Designing a nanobody against ribonuclease P protein

The surface this nanobody covers is a helical face of a bacterial ribonuclease P protein component, where greasy side chains lie among polar and charged ones. Every structure and binding effect described here comes from computation, with nothing measured at the bench.

Target sequence: MEQTLGKPERLNKRDFRYTKWAKAGRTPHFLLFKSKNEMSMKRFGVVVSRKVKGAVKRNRIKRLLREFFRLNKQLFGECVNYSVRVTRMPSSVTWDTVSREMQSLVVKAVKE

Starting nanobody: EVQLVESGGGLVQAGGSLRLSCVASGITLKGNINAWYRQPPGNERDWVATILLDIKKYADSVKGRFTVSRDNAKNTLYLQMNSLEPEDTATYYCWDTLSNIWGQGTLVTVSS

Computed backbone of the complex, before any changes:
């Protein structure tokens, strides 16, 4: 079996990789980045730093962050890609702790 | 026990105005993301308005006609609805992001 896949998939990823990210805010455990997109849609991604260990907590915090985006889409800009990087794991990974920090990030992102 | 109680709904003629209230008990609304949703008869629940601190966002269908506000001393969320249209007929629900709690709803009927 021979692999011949190549450039079309890399070109798509290359297009996204060349998106210029701007820092939109920071909290103790999260960094928020944003960039414009041309797709008339909102996109949201979560990146957990590889220094943050624990598969269960990593999956839980990703789920909570995606749920926050889903429930609060109207606070995020149209035609904008968002990326949240988890730089440290909160001591308590709950909806309350995640949504409080995300609310502050949203305020920072909108004001700037 | 955490509760959100909507009131202020009723029957109004097109072009009229109503003010909806949502009184919270068992939780504090200050600092949270709060929203109004509506469910037209036979349809899914649609987003109407969101408030976070001094940030207010509205669905396109209600911009310029509806205003969301919050009285933190009374722990009450408001929706001022002006220039009402028959398409605004729905049960209106308030929501608090941190507790992820919905109210029971208040019916608004706009007659032509």
């Amino acid at each position: 079996m021979e692999q011949t896949l190549g450039k079309p998939e890399r070109l798509n990823k290359r297009d996204f990789r060349y998106t210029k990210w701007a820092k939109a805010g920071r909290t103790p455990h999260f960094l928020l980045f944003k960039s414009k997109n041309e797709m008339s849609m909102k996109r949201f991604g979560v990146v957990v730093s590889r220094k943050v260990k624990g598969a269960v907590k990593r999956n839980r915090i990703k789920r909570l962050l995606r749920e926050f985006f889903r429930l609060n889409k109207q606070l995020f800009g149209e035609c904008v890609n968002y990326s949240v990087r988890v730089t440290r794991m909160p001591s308590s990974v709950t909806w309350d702790t995640v949504s409080r920090e995300m609310q502050s990030l949203v305020v920072k992102a909108v004001k700037e | 026990e955490v509760q959100l109680v909507e009131s202020g709904g009723g029957l109004v003629q097109a072009g009229g105005s109503l003010r909806l209230s949502c009184v919270a008990s068992g939780i504090t609304l200050k600092g949270n993301i709060n929203a109004w949703y509506r469910q037209p008869p036979g349809n899914e629940r649609d987003w109407v308005a969101t408030i976070l601190l001094d940030i207010k966002k509205y669905a396109d269908s209600v911009k310029g006609r509806f205003t969301v506000s919050r009285d933190n001393a009374k722990n009450t969320l408001y929706l001022q609805m002006n220039s009402l249209e028959p398409e605004d007929t729905a049960t209106y629900y308030c929501w608090d992001t941190l507790s992820n709690i919905w109210g029971q709803g208040t019916l608004v009927t706009v007659s032509s």

Residues are numbered sequentially along each chain, not by an antibody scheme. Each variant is compared with the template, the best design so far, and mutations are always in the binder.

What does L98Q do in CDR3? The binder's Leu98 rests against the target's Asp96 and Arg100, and its backbone hydrogen-bonds to target Trp95.

Prediction: affinity is about unchanged. Glutamine keeps the backbone bond and trades the packing for a hydrogen bond to Asp96, apparently an even exchange. The starting design remains the template.

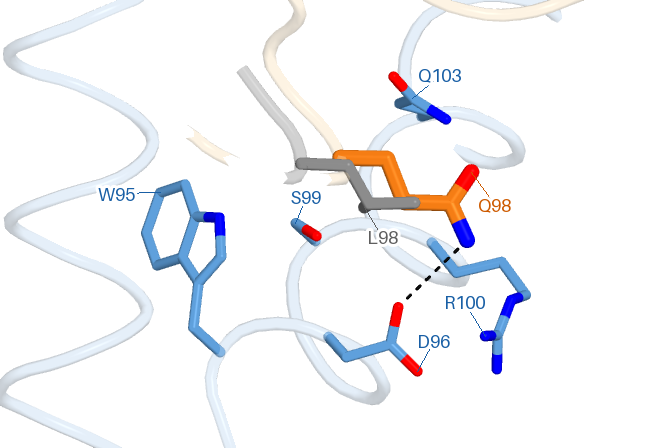
L98Q, with the old side chain in gray, the new one in orange, and target Trp95, Asp96, Ser99, Arg100 and Gln103 in blue. The close-ups each come from a single predicted structure, whose polar contacts are dashed; a bond that most other predictions lack is treated as absent in the text.

How does N34L fare in CDR1, where the binder's Asn34 has no lasting contact with the target?

Prediction: the mutation is harmless but is not kept. Leucine makes no steady contact either, which probably explains the indifference, although binder Thr97 now meets target Phe68.

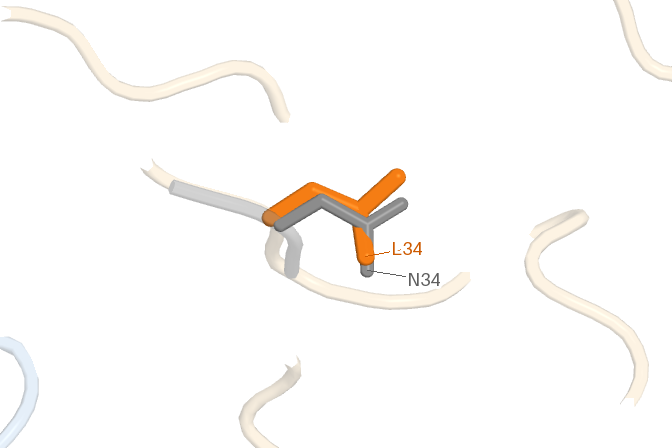
N34L, with no target residue near enough to be drawn.

What happens with D54P in CDR2? The binder's Asp54 also lacks any steady contact with the target.

Prediction: affinity increases, and this variant becomes the template. Proline only grazes target Val107, so direct contact explains little. Its ring restricts the backbone and may hold the loop in a shape that suits this greasy patch.

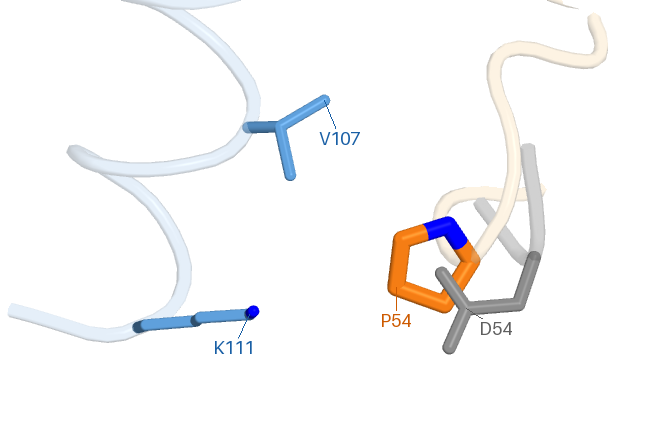
D54P, shown with target Val107 and Lys111.

What if P54K replaces that proline, with its light touch on target Val107?

Prediction: the variant underperforms in silico. Lysine finds no steady partner, and contacts shift elsewhere, with binder Leu52 leaving target Gln103 and binder Thr97 losing a hydrogen bond to target Asn72. Since proline ranks above both charged residues tried here, stiffness or lack of charge may be what counts.

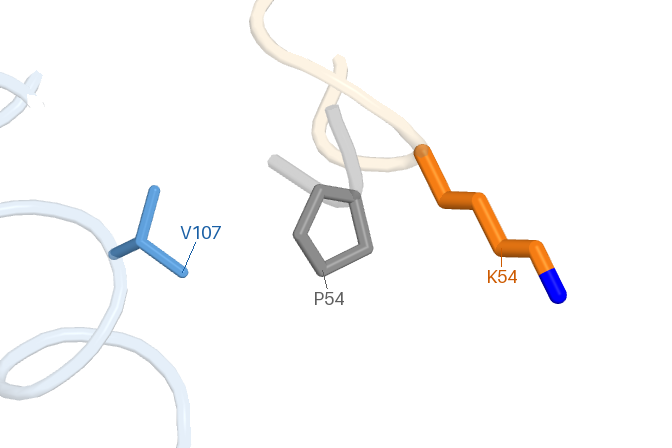
P54K, shown with target Val107.

How does the interface respond to I33L? In CDR1, the binder's Ile33 nestles among target Phe68, Asn72, Leu75 and Gln103, with a backbone hydrogen bond to the last.

Prediction: the swap is expected to hurt. Leucine keeps these contacts except Phe68, while binder Leu52 loses target Val106 and binder Thr97 loses its bond to Asn72. The two isomers branch at different carbons, and isoleucine's branch next to the backbone may fit this spot better.

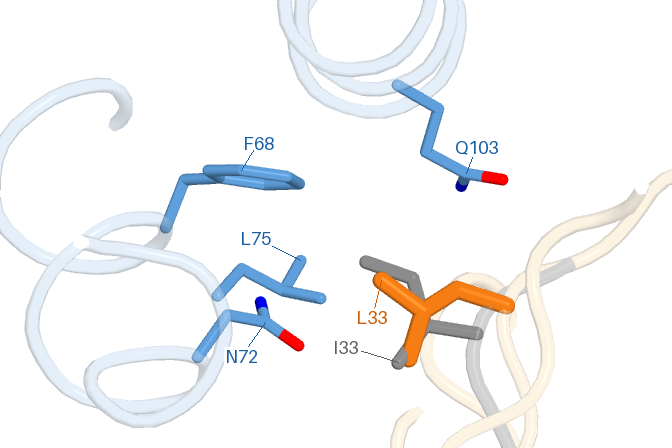
I33L, shown with target Phe68, Asn72, Leu75 and Gln103.

What comes of K57H in CDR2, where the binder's Lys57 just brushes target Gln74 and Leu75?

Prediction: affinity decreases. Histidine hydrogen-bonds to the backbone of Gln74 and leans on Leu75, so the contacts alone do not explain the drop. Lysine's positive charge or flexible reach may matter more.

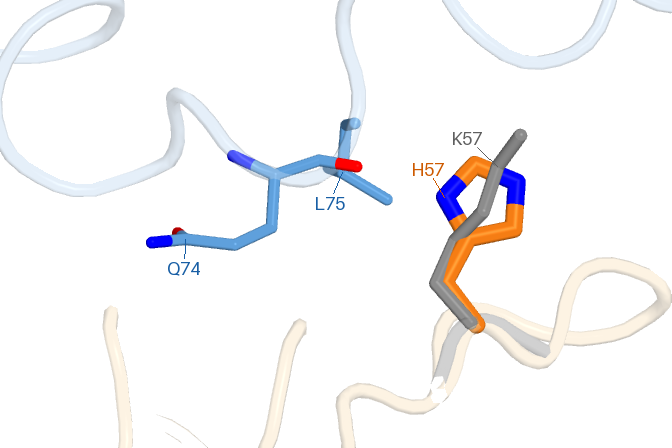
K57H, shown with target Gln74 and Leu75.

What is the effect of G31L? The binder's Gly31, in CDR1, makes only faint contact with target Gln103.

Prediction: this mutation is harmful. The backbone now hydrogen-bonds to Gln103, but the leucine side chain finds nothing to lie against. Glycine permits backbone angles that other residues resist, and the loop may depend on that freedom.

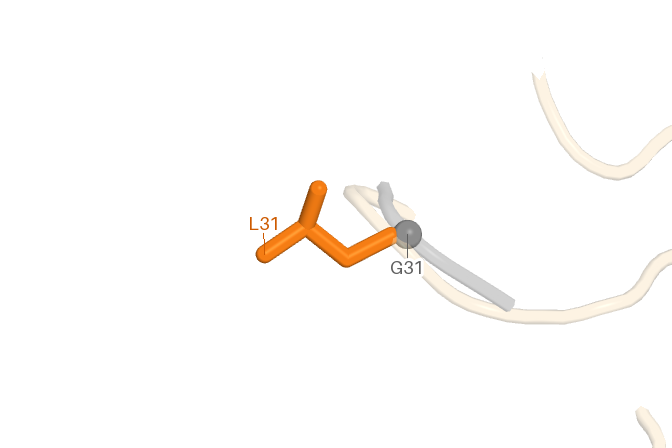
G31L, with no target residue within drawing range.

Back at the binder's Lys57, at the fringe of target Gln74 and Leu75, what does K57L do?

Prediction: it underperforms the template in silico. Leucine settles against Leu75, but binder Thr50 loses its own contact there, so packing is merely handed over. As with histidine, losing a long, charged side chain may be the cost.

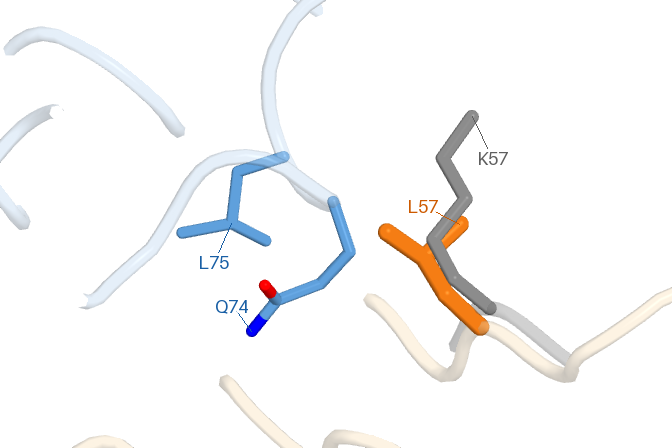
K57L, shown with target Gln74 and Leu75.

How does L52F play out in CDR2? The binder's Leu52 lies across target Gln103, Val106 and Val107.

Prediction: affinity falls. Phenylalanine keeps all three contacts and adds target Leu75, while CDR3 gains some packing but loses the bond from binder Thr97 to target Asn72. The larger ring may nudge the binder into a less favorable seat.

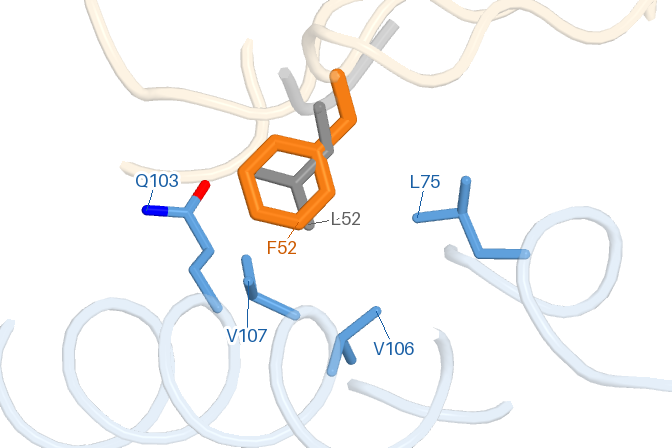
L52F, shown with target Leu75, Gln103, Val106 and Val107.

What about T50Q? In the template, the binder's Thr50 sits against target Leu75.

Prediction: the change is expected to hurt. Glutamine retains Leu75 and adds a hydrogen bond to target Asn72, and binder Leu52 also reaches Leu75. These gains do not account for the result; perhaps a long polar side chain is costly to fit beside a greasy residue.

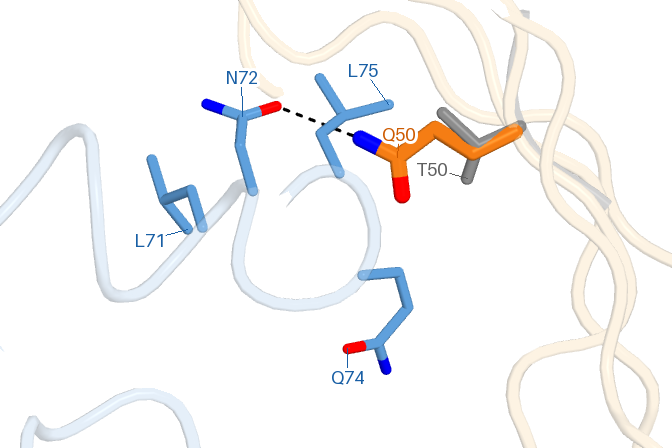
T50Q, shown with target Leu71, Asn72, Gln74 and Leu75.

What follows from N32R in CDR1, where the binder's Asn32 skims target Arg100 and Gln103?

Prediction: affinity decreases. The new arginine puts its positive charge close to that of Arg100. Repulsion is a likely contributor, though giving up asparagine may carry a cost of its own.

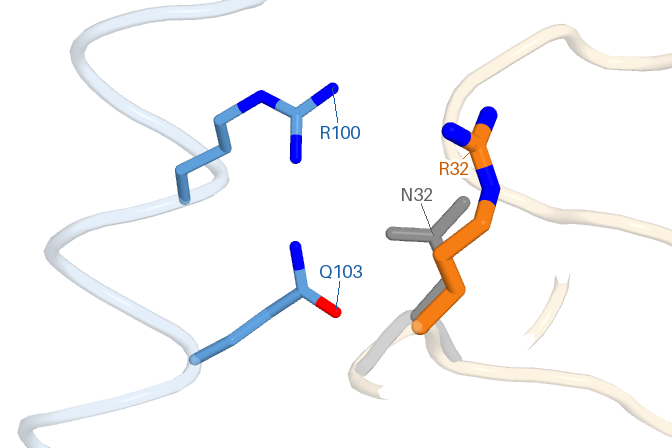
N32R, shown with target Arg100 and Gln103.

How does CDR3 take T97P? The binder's Thr97 hydrogen-bonds to target Asn72 and, through its backbone, to target Trp95.

Prediction: the mutation is roughly neutral and is not adopted. Proline loses both bonds and only grazes target Leu71, Asn72 and Trp95. Gains elsewhere may compensate, as binder Asn32 bonds to target Arg100 and Gln103, and binder Pro54 meets target Lys111.

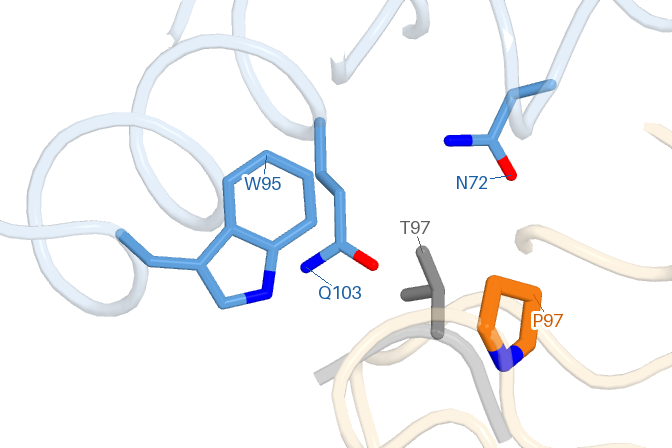
T97P, shown with target Asn72, Trp95 and Gln103.

What does I33T do to the spot where the binder's Ile33 meets target Phe68, Asn72, Leu75 and Gln103?

Prediction: affinity holds about level, and the template stays. Threonine keeps the backbone bond to Gln103 and replaces the packing with hydrogen bonds to Asn72 and Gln103. Like leucine, it loses Phe68, so that loss alone cannot explain leucine's result. Threonine shares isoleucine's early branch, which may help, and its new bonds may repay the lost packing.

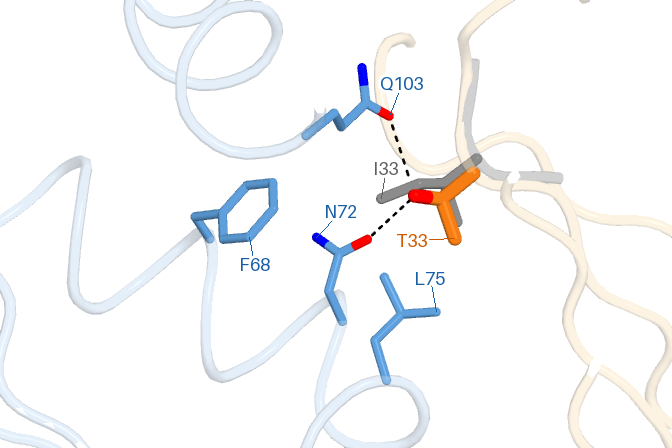
I33T, shown with target Phe68, Asn72, Leu75 and Gln103.

Where does L98T lead? In the current template, the binder's Leu98 rests on target Arg100 and has a backbone bond to target Trp95.

Prediction: the variant outperforms in silico and becomes the template. Threonine keeps the backbone bond and adds a hydrogen bond to target Gln103. Binder Gly31 also bonds to Gln103, binder Tyr37 bonds to target Gln3, and binder Leu52 reaches target Leu75, though binder Thr97 loses its bond to Trp95. Glutamine brought no gain here, so polarity alone seems insufficient; a short side chain that engages Gln103 may be the difference.

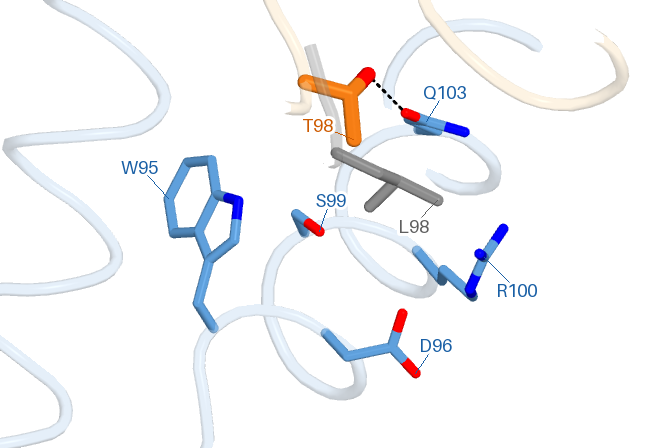
L98T, shown with target Trp95, Asp96, Ser99, Arg100 and Gln103.

What does N32T make of the binder's Asn32, still only lightly touching target Arg100 and Gln103?

Prediction: the mutation is harmful. Threonine touches the same pair just as lightly, but binder Gly31 and Tyr37 lose their recently gained bonds and binder Ile55 leaves target Val107, while Thr97 regains its bond to target Trp95. With both a charged and a neutral replacement faring worse, asparagine may be supporting the shape of CDR1.

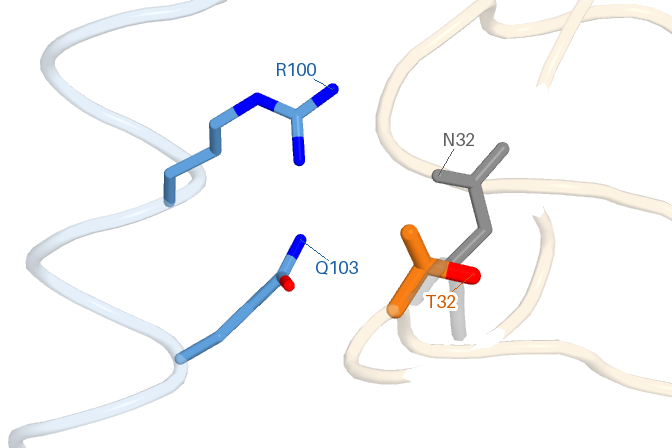
N32T, shown with target Arg100 and Gln103.

How does K57R compare, now that the binder's Lys57 leans on target Leu75?

Prediction: affinity is essentially the same, so lysine stays. Arginine exchanges that packing for a hydrogen bond to the backbone of target Gln74. Histidine made the same bond and did worse, which suggests that the length and positive charge shared by lysine and arginine are what matter.

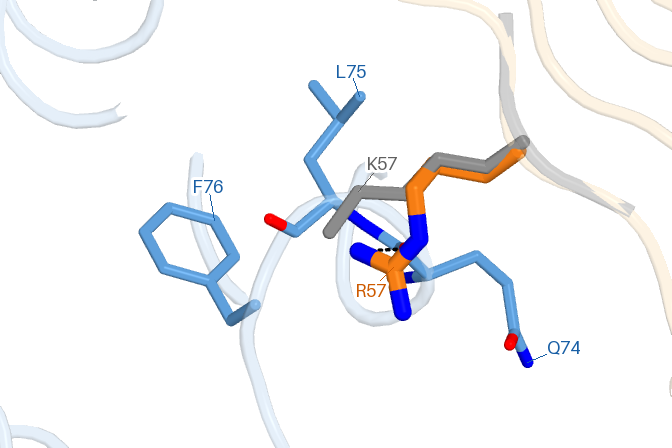
K57R, shown with target Gln74, Leu75 and Phe76.

What results from T97N? The binder's Thr97 now has just its hydrogen bond to target Asn72.

Prediction: affinity increases, and the mutation is kept. Asparagine hydrogen-bonds to target Asn72, Ser99 and Gln103, and it both lies against target Trp95 and bonds to it through the backbone. Binder Thr98 gives up its own bond to Trp95 but settles on target Asp96 and Arg100, while the binder's Tyr37 bond and Ile55 contact with Val107 lapse. An amide can both donate and accept hydrogen bonds, which probably lets it link this polar cluster more fully than threonine or proline.

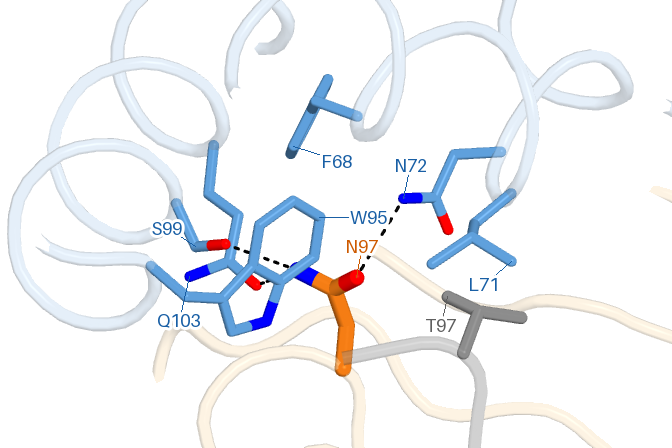
T97N, shown with target Phe68, Leu71, Asn72, Trp95, Ser99 and Gln103.

This last variant is the best overall. Carrying D54P, L98T and T97N, it is predicted to bind far better than the starting nanobody, and its interface is modelled with confidence.

Final nanobody: EVQLVESGGGLVQAGGSLRLSCVASGITLKGNINAWYRQPPGNERDWVATILLPIKKYADSVKGRFTVSRDNAKNTLYLQMNSLEPEDTATYYCWDNTSNIWGQGTLVTVSS

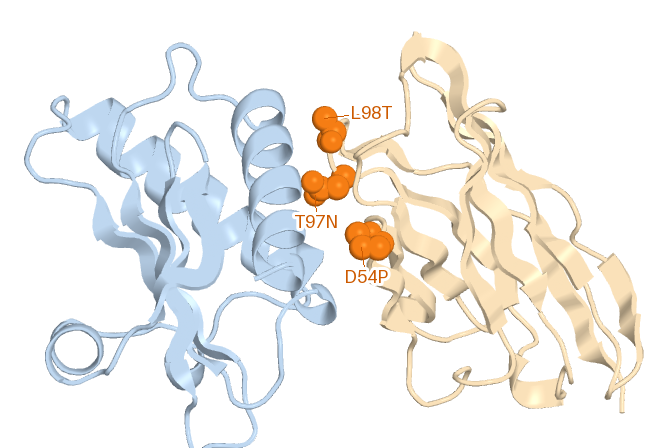
The whole final complex, with the target in pale blue, the binder in pale orange and the side chains that differ from the start as orange spheres.

For this target, the predictions favor moderately sized side chains over the greasy patch. Binder Ile33 covers target Phe68 and Leu75, with threonine a tolerated alternative; Leu52 spans Leu75, Val106 and Val107; and Thr50 adds a compact contact with Leu75. Around them, left untested, binder Trp47 meets target Gln74, Ile55 meets Val110, and the binder's Trp95 meets Leu71 and Asn72.

Over the polar patch, the predictions favor short hydrogen-bonding side chains: binder Asn97 for target Asn72, Ser99 and Gln103, and binder Thr98 for Gln103, which touches all three loops. At the binder's edges, they favor proline at 54, lysine or arginine at 57, and keeping Gly31 and Asn32.

They argue against extra bulk at binder positions 31, 50 and 52, leucine at 33, lysine at 54, and a positive charge at 32 beside target Arg100. They also caution against judging a mutation by its new contacts alone, since several variants gain a hydrogen bond and still lose predicted affinity.